Student: A tyrosine in a cysteine-bearing loop sits at the centre of this site. The target is a 2Fe-2S iron-sulfur cluster binding domain-containing protein from Cyanophyceae, and the binder is an antibody Fv, numbered sequentially along each chain.

Target: MKTYQIELLNRSQQVITVAEDQFILDGAEAVGLRLPVGCRYGACVTCAARLIVGEVAQPQAVALKPAQVALGYVLLCVAYPRADCQFEVGLESQKDLYVNPFKGSAGHLSSRIGASDGDSK

Starting binder: VH: DVQLVESGGGLVQPGGSRKLSCAASGFTFSDYIMHWVRQAPEMGLEWVAYIMQDGYGKYYGDTVKGRFTISRDNPKNTLFLQMTSLRSEDTAMYYCARLNVLEDDIIPALDYWGQGTSVTVSS VL: NIMLTQSPSSLAVSAGERVTMSCKSTQSLFASNFGKHFLAWYQQKPGQSPKLLIYWGSTRYSGVPDRFTGSGSGTDFTLTINSVQPEDLAVYYCHQPSQGTTFGGGTKLEIK

Folding the sequences together gives this model.
């Protein structure tokens, strides 16, 4: 059974060992960590944490929007590790989770104002 | 048609064991979270356990934790509940039910229930 | 653990009357990513298994008559039957699938 090292950057860099077929939240709870939890089946975002390094599989994470996944959010309650990972965990990691994707107030017009094709190369 | 058919109930002595089955058809069984819910005679509904789609996440109500084990066989479309150390308060109708969390049709509720199988724990 | 308290435990009404029943949770059931509440209602007629009526707090399940209305928010929820029919004789249960999974104690509806 393959296992991975999961580092919790904002919990004194504690490292836990989680198997490839074990949810990361269950692994954390097994060592006495108390992290946010709600439904446990991927239909809420209460167990969200921010993946900084690594890889997970979370096919049951139906409550996450694509933009939230792009910001690195992972639902620990339904996430399997697929590499050694580093996370920011807890409610403090969720500050960008609820940000509405608004676009400033009504753009009146214009056009290439700053926001046009930024110049990323 | 969606169908859930429980079986394996019956009369059992205190301290005994019993394994319940739930045969599923009419839907992709492996896409659904499955639950066991019980109802003692003339009482309300009590959640017993649920199991995640892939069979690894398993969660239990406090009154059965340590005594009951939920499992599933996805190739055979079958859900199980292994009960041990049975007590008189485990006497109930046992229902299996599915919870729908499909990405494009989330119904966070038990949208289909079987007819139940009766377990009576009596000396 | 989120507890659900239903009231009243039973009531009796005449056909055609409006009925309301309450379900209160010890914690908010709001699902911010969906803008809805994790609260469902079931109907269990005598001798039958439960049937889903309402999910997401106020969404009627397919085939449920529109006389059944779910409402409420946060911790306080109501099931309303606008014009009770004889076939509505049942026990009604609320259910939260958000933290763990729990049922209310039920409200028994009788038709005079």
């Amino acid at each position: 059974m393959k296992t991975y090292q999961i580092e919790l950057l904002n919990r004194s860099q504690q490292v836990i060992t989680v198997a490839e077929d074990q949810f990361i939240l269950d692994g954390a709870e097994a060592v006495g960590l108390r992290l946010p939890v709600g439904c446990r089946y991927g239909a809420c975002v209460t167990c969200a944490a921010r993946l900084i390094v690594g890889e997970v599989a979370q096919p049951q994470a139906v409550a996450l929007k694509p933009a939230q996944v792009a910001l690195g959010y992972v639902l620990l309650c339904v996430a399997y590790p697929r590499a050694d990972c580093q996370f920011e965990v807890g409610l403090e990691s969720q500050k960008d989770l609820y940000v509405n994707p608004f676009k400033g107030s009504a753009g009146h017009l214009s056009s290439r104002i700053g926001a046009s094709d930024g110049d990323s190369k | 048609d969606v169908q859930l058919v429980e079986s394996g109930g019956g009369l059992v002595q205190p301290g005994g064991s019993r394994k319940l089955s739930c045969a599923a058809s009419g839907f992709t069984f492996s896409d659904y979270i499955m639950h066991w819910v019980r109802q003692a005679p003339e009482m309300g509904l009590e959640w017993v356990a649920y199991i995640m789609q892939d069979g690894y996440g398993k969660y239990y109500g406090d009154t059965v934790k340590g005594r009951f084990t939920i499992s599933r066989d996805n190739p055979k479309n079958t859900l199980f509940l292994q009960m041990t150390s049975l007590r008189s308060e485990d006497t109930a109708m046992y229902y299996c039910a599915r919870l729908n969390v499909l990405e494009d049709d989330i119904i966070p509720a038990l949208d289909y229930w079987g007819q139940g199988t009766s377990v009576t724990v009596s000396s | 653990n989120i507890m659900l308290t239903q009231s009243p435990s039973s009531l009796a009404v005449s056909a055609g009357e409006r009925v309301t029943m309450s379900c209160k949770s010890t914690q908010s059931l709001f699902a911010s990513n969906f803008g809805k509440h994790f609260l469902a209602w079931y109907q269990q007629k005598p001798g039958q298994s439960p049937k889903l009526l309402i999910y997401w707090g106020s969404t009627r399940y397919s085939g449920v008559p529109d006389r059944f209305t779910g409402s409420g928010s946060g911790t306080d929820f109501t099931l309303t039957i606008n014009s009770v029919q004889p076939e509505d004789l049942a026990v009604y249960y609320c259910h939260q699938p958000s933290q763990g999974t729990t049922f209310g104690g039920g409200t028994k509806l009788e038709i005079k």

Tutor: That is target Tyr41, surrounded by heavy-chain Ile33, Tyr50, Met52, Leu99 and Val101. All structures and outcomes here are computed predictions, untested by experiment.

Student: Do heavy-chain Met52 to Leu and Tyr59 to Met together strengthen or weaken binding?

Tutor: They are predicted to weaken it greatly. In CDR-H2, Met52 rests against target Phe23, Tyr41 and Gln60, while Tyr59 hydrogen-bonds to target Asp26 and touches Arg40. Leucine branches and methionine lacks the hydroxyl, so either could be responsible; the variant cannot be placed reliably.

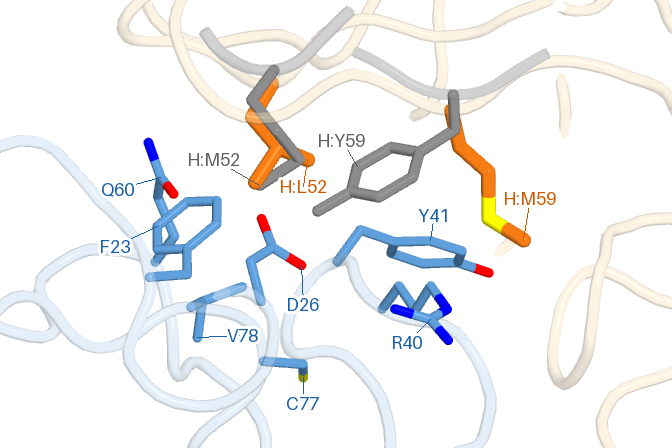
Heavy-chain Met52 to Leu and Tyr59 to Met, old side chains gray and new orange, near target Phe23, Asp26 and Tyr41 in blue. Throughout, dashed lines are the polar contacts of just the one model drawn; a bond that most other predictions lack is treated as absent in the text.

Student: Is light-chain Phe38 to Leu neutral?

Tutor: No, predicted binding falls sharply. This CDR-L1 ring lies against target Ala43 and Cys44. Leucine's placement is uncertain, but it may cover these small residues less well.

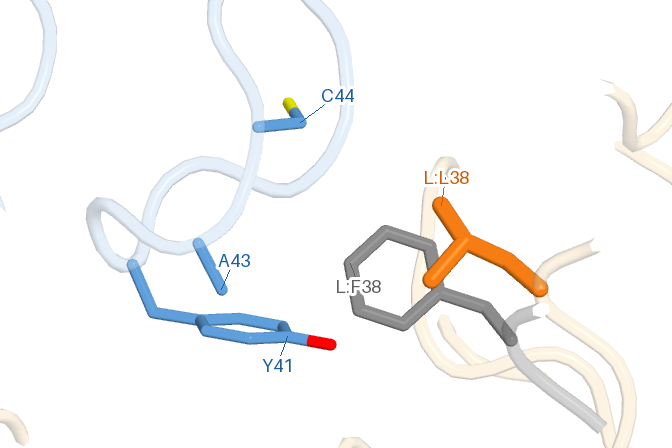
Light-chain Phe38 to Leu beside target Ala43 and Cys44.

Student: Does light-chain Gln99 to Phe make the binder stick better?

Tutor: No, modelled binding worsens. Gln99 in CDR-L3 meets target Gly38, where exposed backbone may favor a polar neighbor. No dependable structure shows where the ring goes.

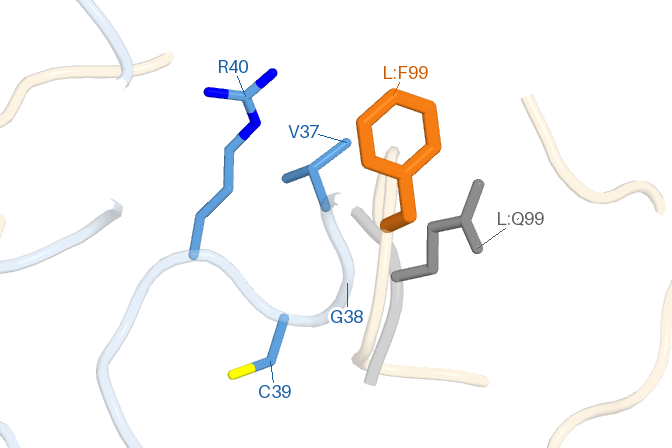
Light-chain Gln99 to Phe near target Gly38.

Student: If the binder carried light-chain Asn33 to Ser, would binding get stronger?

Tutor: No, it is expected to weaken. Asn33 in CDR-L1 touches target Val45 and hydrogen-bonds to Gln68 and the Ala63 backbone. Serine may be too short to do likewise, though its contacts are unresolved.

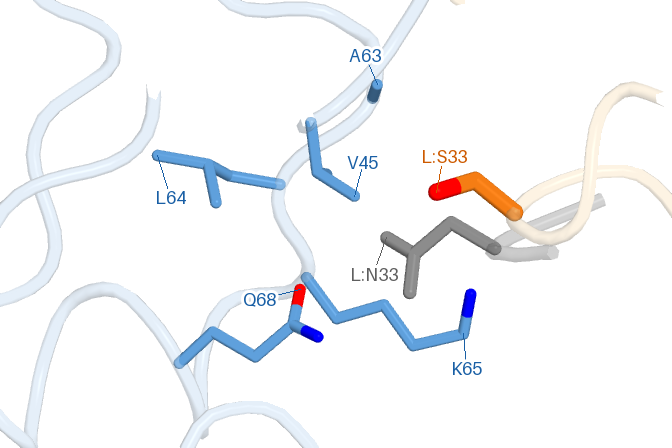
Light-chain Asn33 to Ser among target Val45, Ala63 and Gln68.

Student: Is the light-chain Phe38 to His variant stronger or weaker than the current lead?

Tutor: Weaker, by prediction, with no clear bound arrangement. Histidine keeps a ring, but a smaller, more polar one, probably less suited to target Ala43 and Cys44.

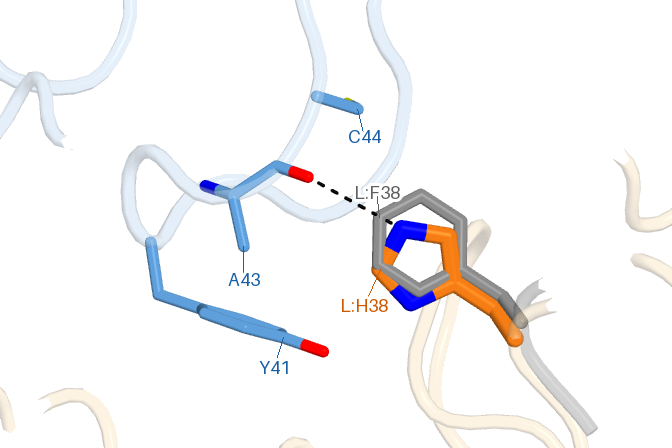
Light-chain Phe38 to His beside target Ala43 and Cys44.

Student: Does light-chain Gln99 to Leu strengthen or weaken binding?

Tutor: It is predicted to weaken it. The geometry is uncertain, but both leucine and phenylalanine fall short beside target Gly38, suggesting that glutamine's polarity or slender shape matters.

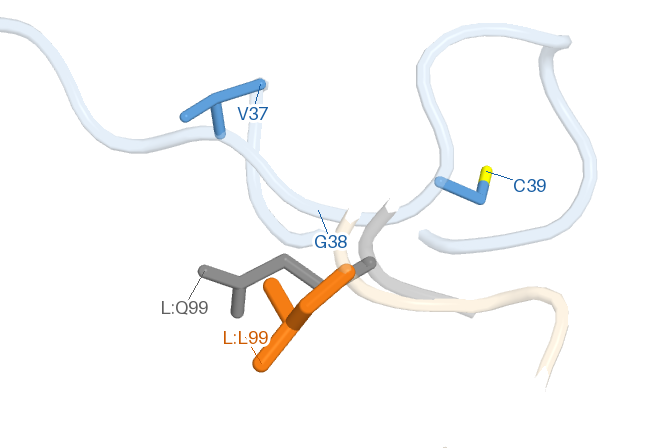
Light-chain Gln99 to Leu near target Val37 and Gly38.

Student: Is heavy-chain Met52 to Gly a neutral substitution?

Tutor: No, it is computed to be very detrimental. No trustworthy pose emerges, but removing the side chain presumably leaves a gap against target Phe23, Tyr41 and Gln60.

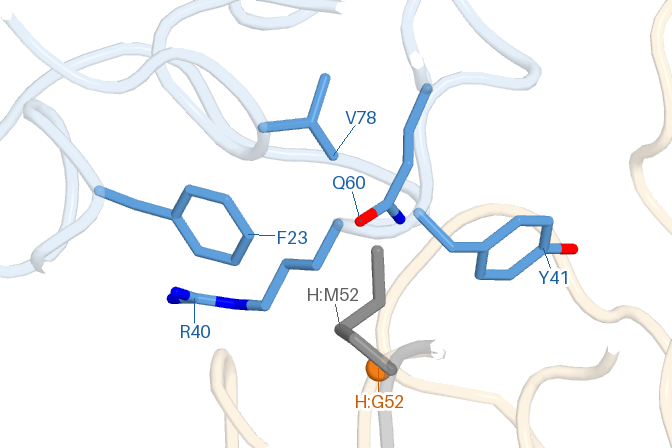
Heavy-chain Met52 to Gly among target Phe23, Tyr41 and Gln60.

Student: Do heavy-chain Tyr59 to Trp and light-chain Ser32 to Asn improve the grip?

Tutor: No, predicted binding worsens, so the starting design remains the current lead. Tryptophan lacks tyrosine's hydroxyl for target Asp26, and asparagine might crowd target Tyr98, which Ser32 touches. The new contacts are unclear, and the effects cannot be separated.

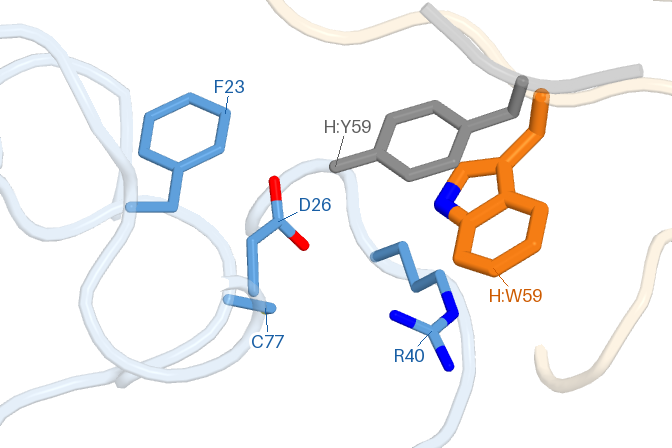
Heavy-chain Tyr59 to Trp near target Asp26 and Arg40.

Student: With heavy-chain Glu103 to Arg, would binding get stronger?

Tutor: Yes, it is predicted to, and this becomes the current lead. Glu103 in CDR-H3 only grazes target Val62. Arginine settles against it and hydrogen-bonds to the target's Pro59 backbone, so its reach and donor groups probably help. Heavy-chain Tyr56 also trades contact with target Asp21 for a hydrogen bond to Asp26.

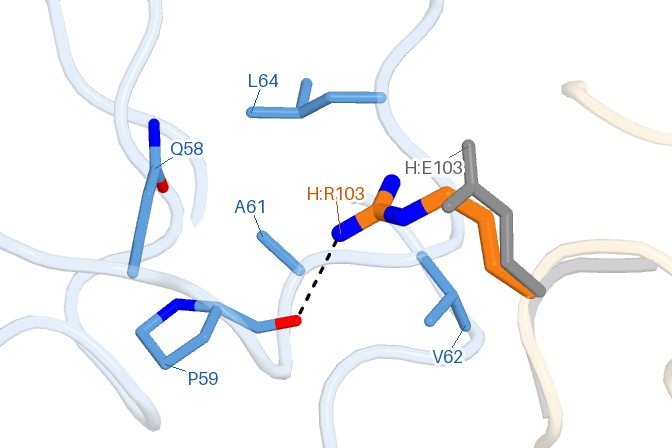
Heavy-chain Glu103 to Arg near target Pro59 and Val62.

Student: Is the light-chain Pro97 to Ile variant stronger or weaker than that lead?

Tutor: Neither; predicted binding is about level, so it is set aside. This CDR-L3 position keeps its backbone hydrogen bond to target Tyr41 and adds packing there. Heavy-chain Tyr56 loses contact with target Gln22 and Phe23, perhaps offsetting that.

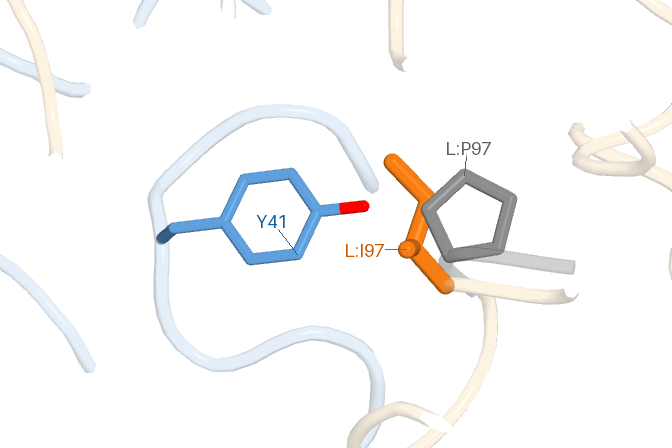
Light-chain Pro97 to Ile beside target Tyr41.

Student: Do heavy-chain Arg103 to Thr and light-chain Phe38 to Tyr strengthen or weaken binding?

Tutor: They weaken predicted binding severely, leaving the pose uncertain. Threonine probably cannot reach target Pro59, and tyrosine's hydroxyl may crowd target Ala43 and Cys44. Either could account for it.

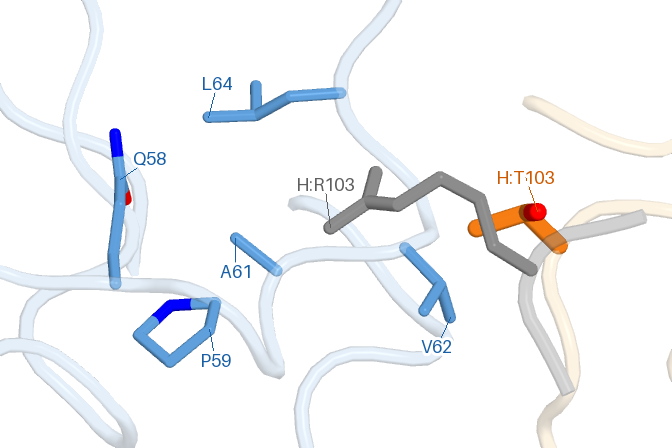
Heavy-chain Arg103 to Thr near target Pro59 and Val62.

Student: Are heavy-chain Tyr59 to Trp and Val101 to Ile neutral together?

Tutor: No, modelled binding drops, and neither is kept. Trp59 still touches target Arg40, and Ile101 in CDR-H3 reaches target Val62 as well as Tyr41. However, hydrogen bonds from heavy-chain Tyr56 to target Asp26 and from heavy-chain Arg103 to target Pro59 disappear, which may outweigh the extra packing.

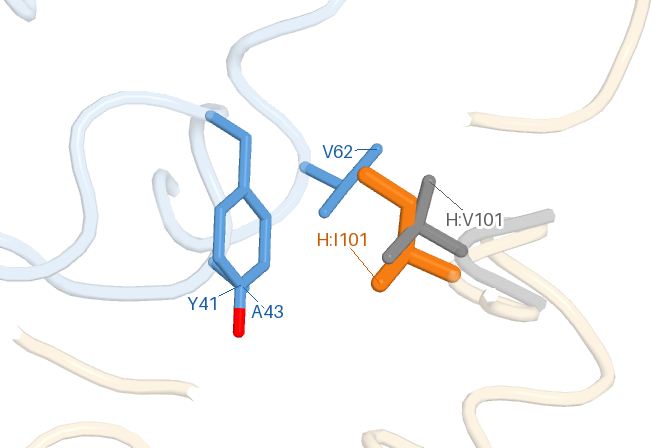
Heavy-chain Val101 to Ile near target Tyr41 and Val62.

Student: Does heavy-chain Val101 to Ile with light-chain Pro97 to Ile make it stick better?

Tutor: Yes, predicted binding improves, and both join the current lead. Position 101 shifts from target Tyr41 to Ala43, while position 97 exchanges its backbone hydrogen bond to Tyr41 for packing. Ile97 alone is neutral, so Ile101 seems to contribute, perhaps through complementary hydrophobic coverage.

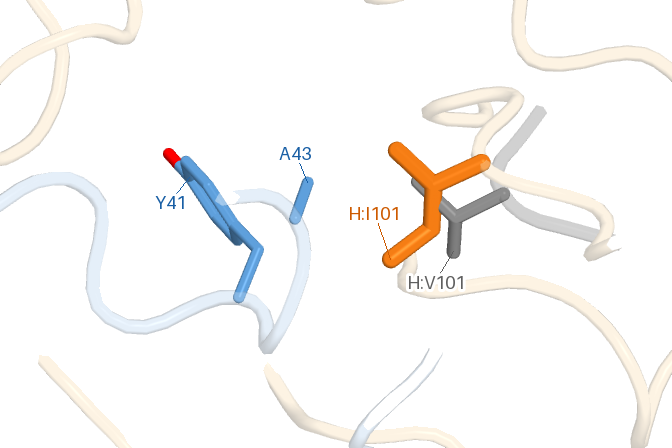
Heavy-chain Val101 to Ile near target Tyr41 and Ala43.

Student: If it carried heavy-chain Tyr56 to Lys and Leu99 to Tyr, would binding strengthen?

Tutor: No, it is expected to weaken. Lys56 replaces packing against target Asp21 with a salt bridge, and Tyr99 adds a hydrogen bond to target Tyr41 while still lying against it. These apparent gains do not explain the loss.

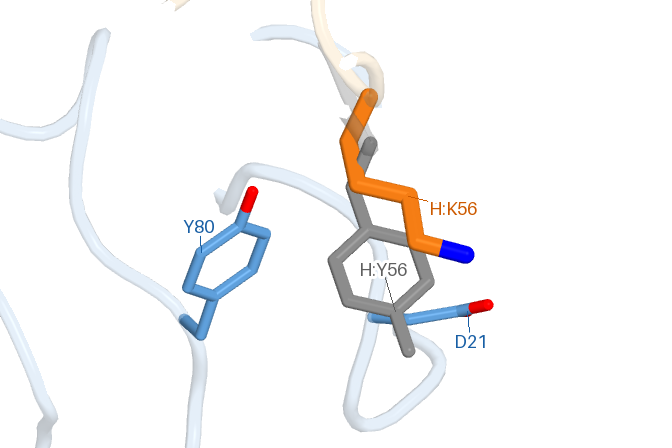
Heavy-chain Tyr56 to Lys near target Asp21 and Tyr80.

Student: Does the step with heavy-chain Gln53 to Pro and light-chain Phe30 to Leu give a stronger or weaker binder?

Tutor: Stronger, by prediction, and both carry forward. Gln53 in CDR-H2 leans on target Gln60, which proline merely brushes, and neither residue at light-chain position 30 touches the target consistently. Contacts leave the gain unexplained; proline might stiffen its loop, but neither substitution is isolated.

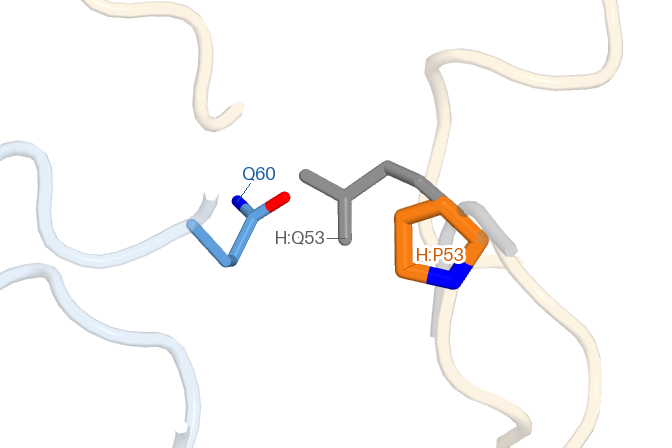
Heavy-chain Gln53 to Pro beside target Gln60.

Student: Do heavy-chain Asp54 to Tyr and Arg103 to Ser strengthen or weaken binding?

Tutor: They are predicted to weaken it greatly. Asp54 in CDR-H2 hydrogen-bonds to target Tyr80, and Arg103 lies against target Val62. A bulky ring and a short serine could each disrupt those contacts, though no reliable arrangement shows how.

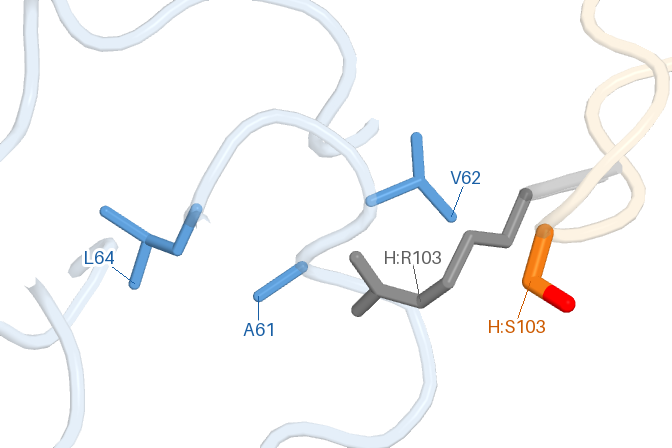
Heavy-chain Arg103 to Ser near target Val62.

Student: Is heavy-chain Tyr50 to Glu with light-chain Ser98 to Asn neutral?

Tutor: No, computed binding is far worse. Glu50 keeps contact with target Tyr41 and adds a hydrogen bond, while Asn98 retains the backbone bond to target Cys39. The contacts offer little explanation, though burying a charge in place of a ring could be costly.

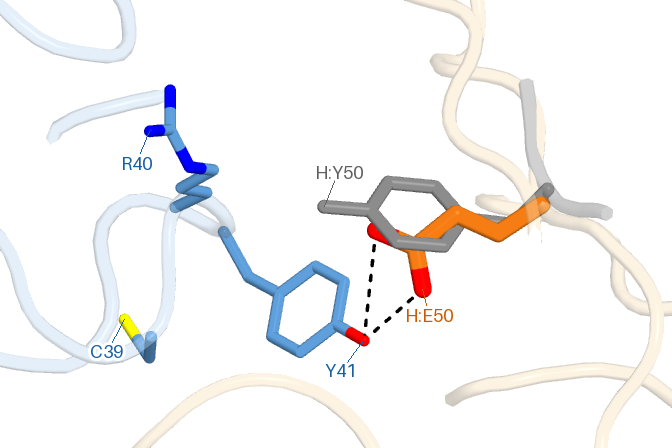
Heavy-chain Tyr50 to Glu near target Cys39 and Tyr41.

Student: Which design is best overall?

Tutor: The one with heavy-chain Gln53 to Pro, Val101 to Ile and Glu103 to Arg, plus light-chain Phe30 to Leu and Pro97 to Ile. Its interface is confidently modelled, and its predicted binding is far better than at the start.

Final binder: VH: DVQLVESGGGLVQPGGSRKLSCAASGFTFSDYIMHWVRQAPEMGLEWVAYIMPDGYGKYYGDTVKGRFTISRDNPKNTLFLQMTSLRSEDTAMYYCARLNILRDDIIPALDYWGQGTSVTVSS VL: NIMLTQSPSSLAVSAGERVTMSCKSTQSLLASNFGKHFLAWYQQKPGQSPKLLIYWGSTRYSGVPDRFTGSGSGTDFTLTINSVQPEDLAVYYCHQISQGTTFGGGTKLEIK

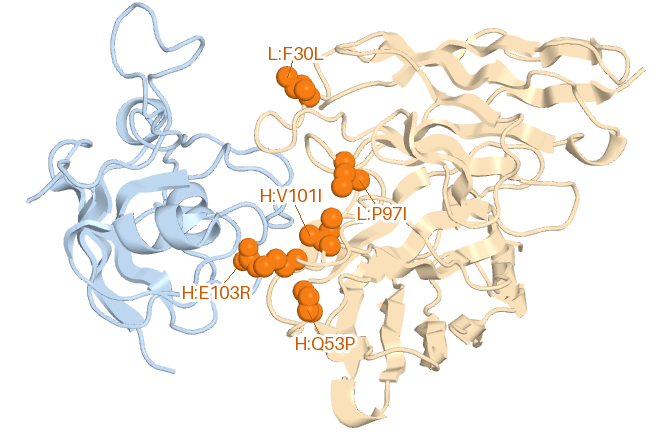
The final complex, target pale blue and binder pale orange, with changed side chains as orange spheres.

Student: What does this target want from a binder?

Tutor: The predictions favor a largely hydrophobic cradle for target Tyr41, including heavy-chain Ile33, Tyr50 and Leu99 and light-chain Ile97. Nearby, they favor heavy-chain Ile101 against target Ala43, light-chain Phe38's nonpolar ring over Ala43 and Cys44, and flexible heavy-chain Met52 against Phe23.

Around that core, they favor heavy-chain Asp54 and Tyr59 as hydrogen-bond partners for target Tyr80 and Asp26, long heavy-chain Arg103 beside target Val62, and amides at light-chain positions 33 and 99. They argue against shrinking the packing residues, placing hydrophobic side chains beside target Gly38, or assuming that an added hydrogen bond or salt bridge will improve predicted binding.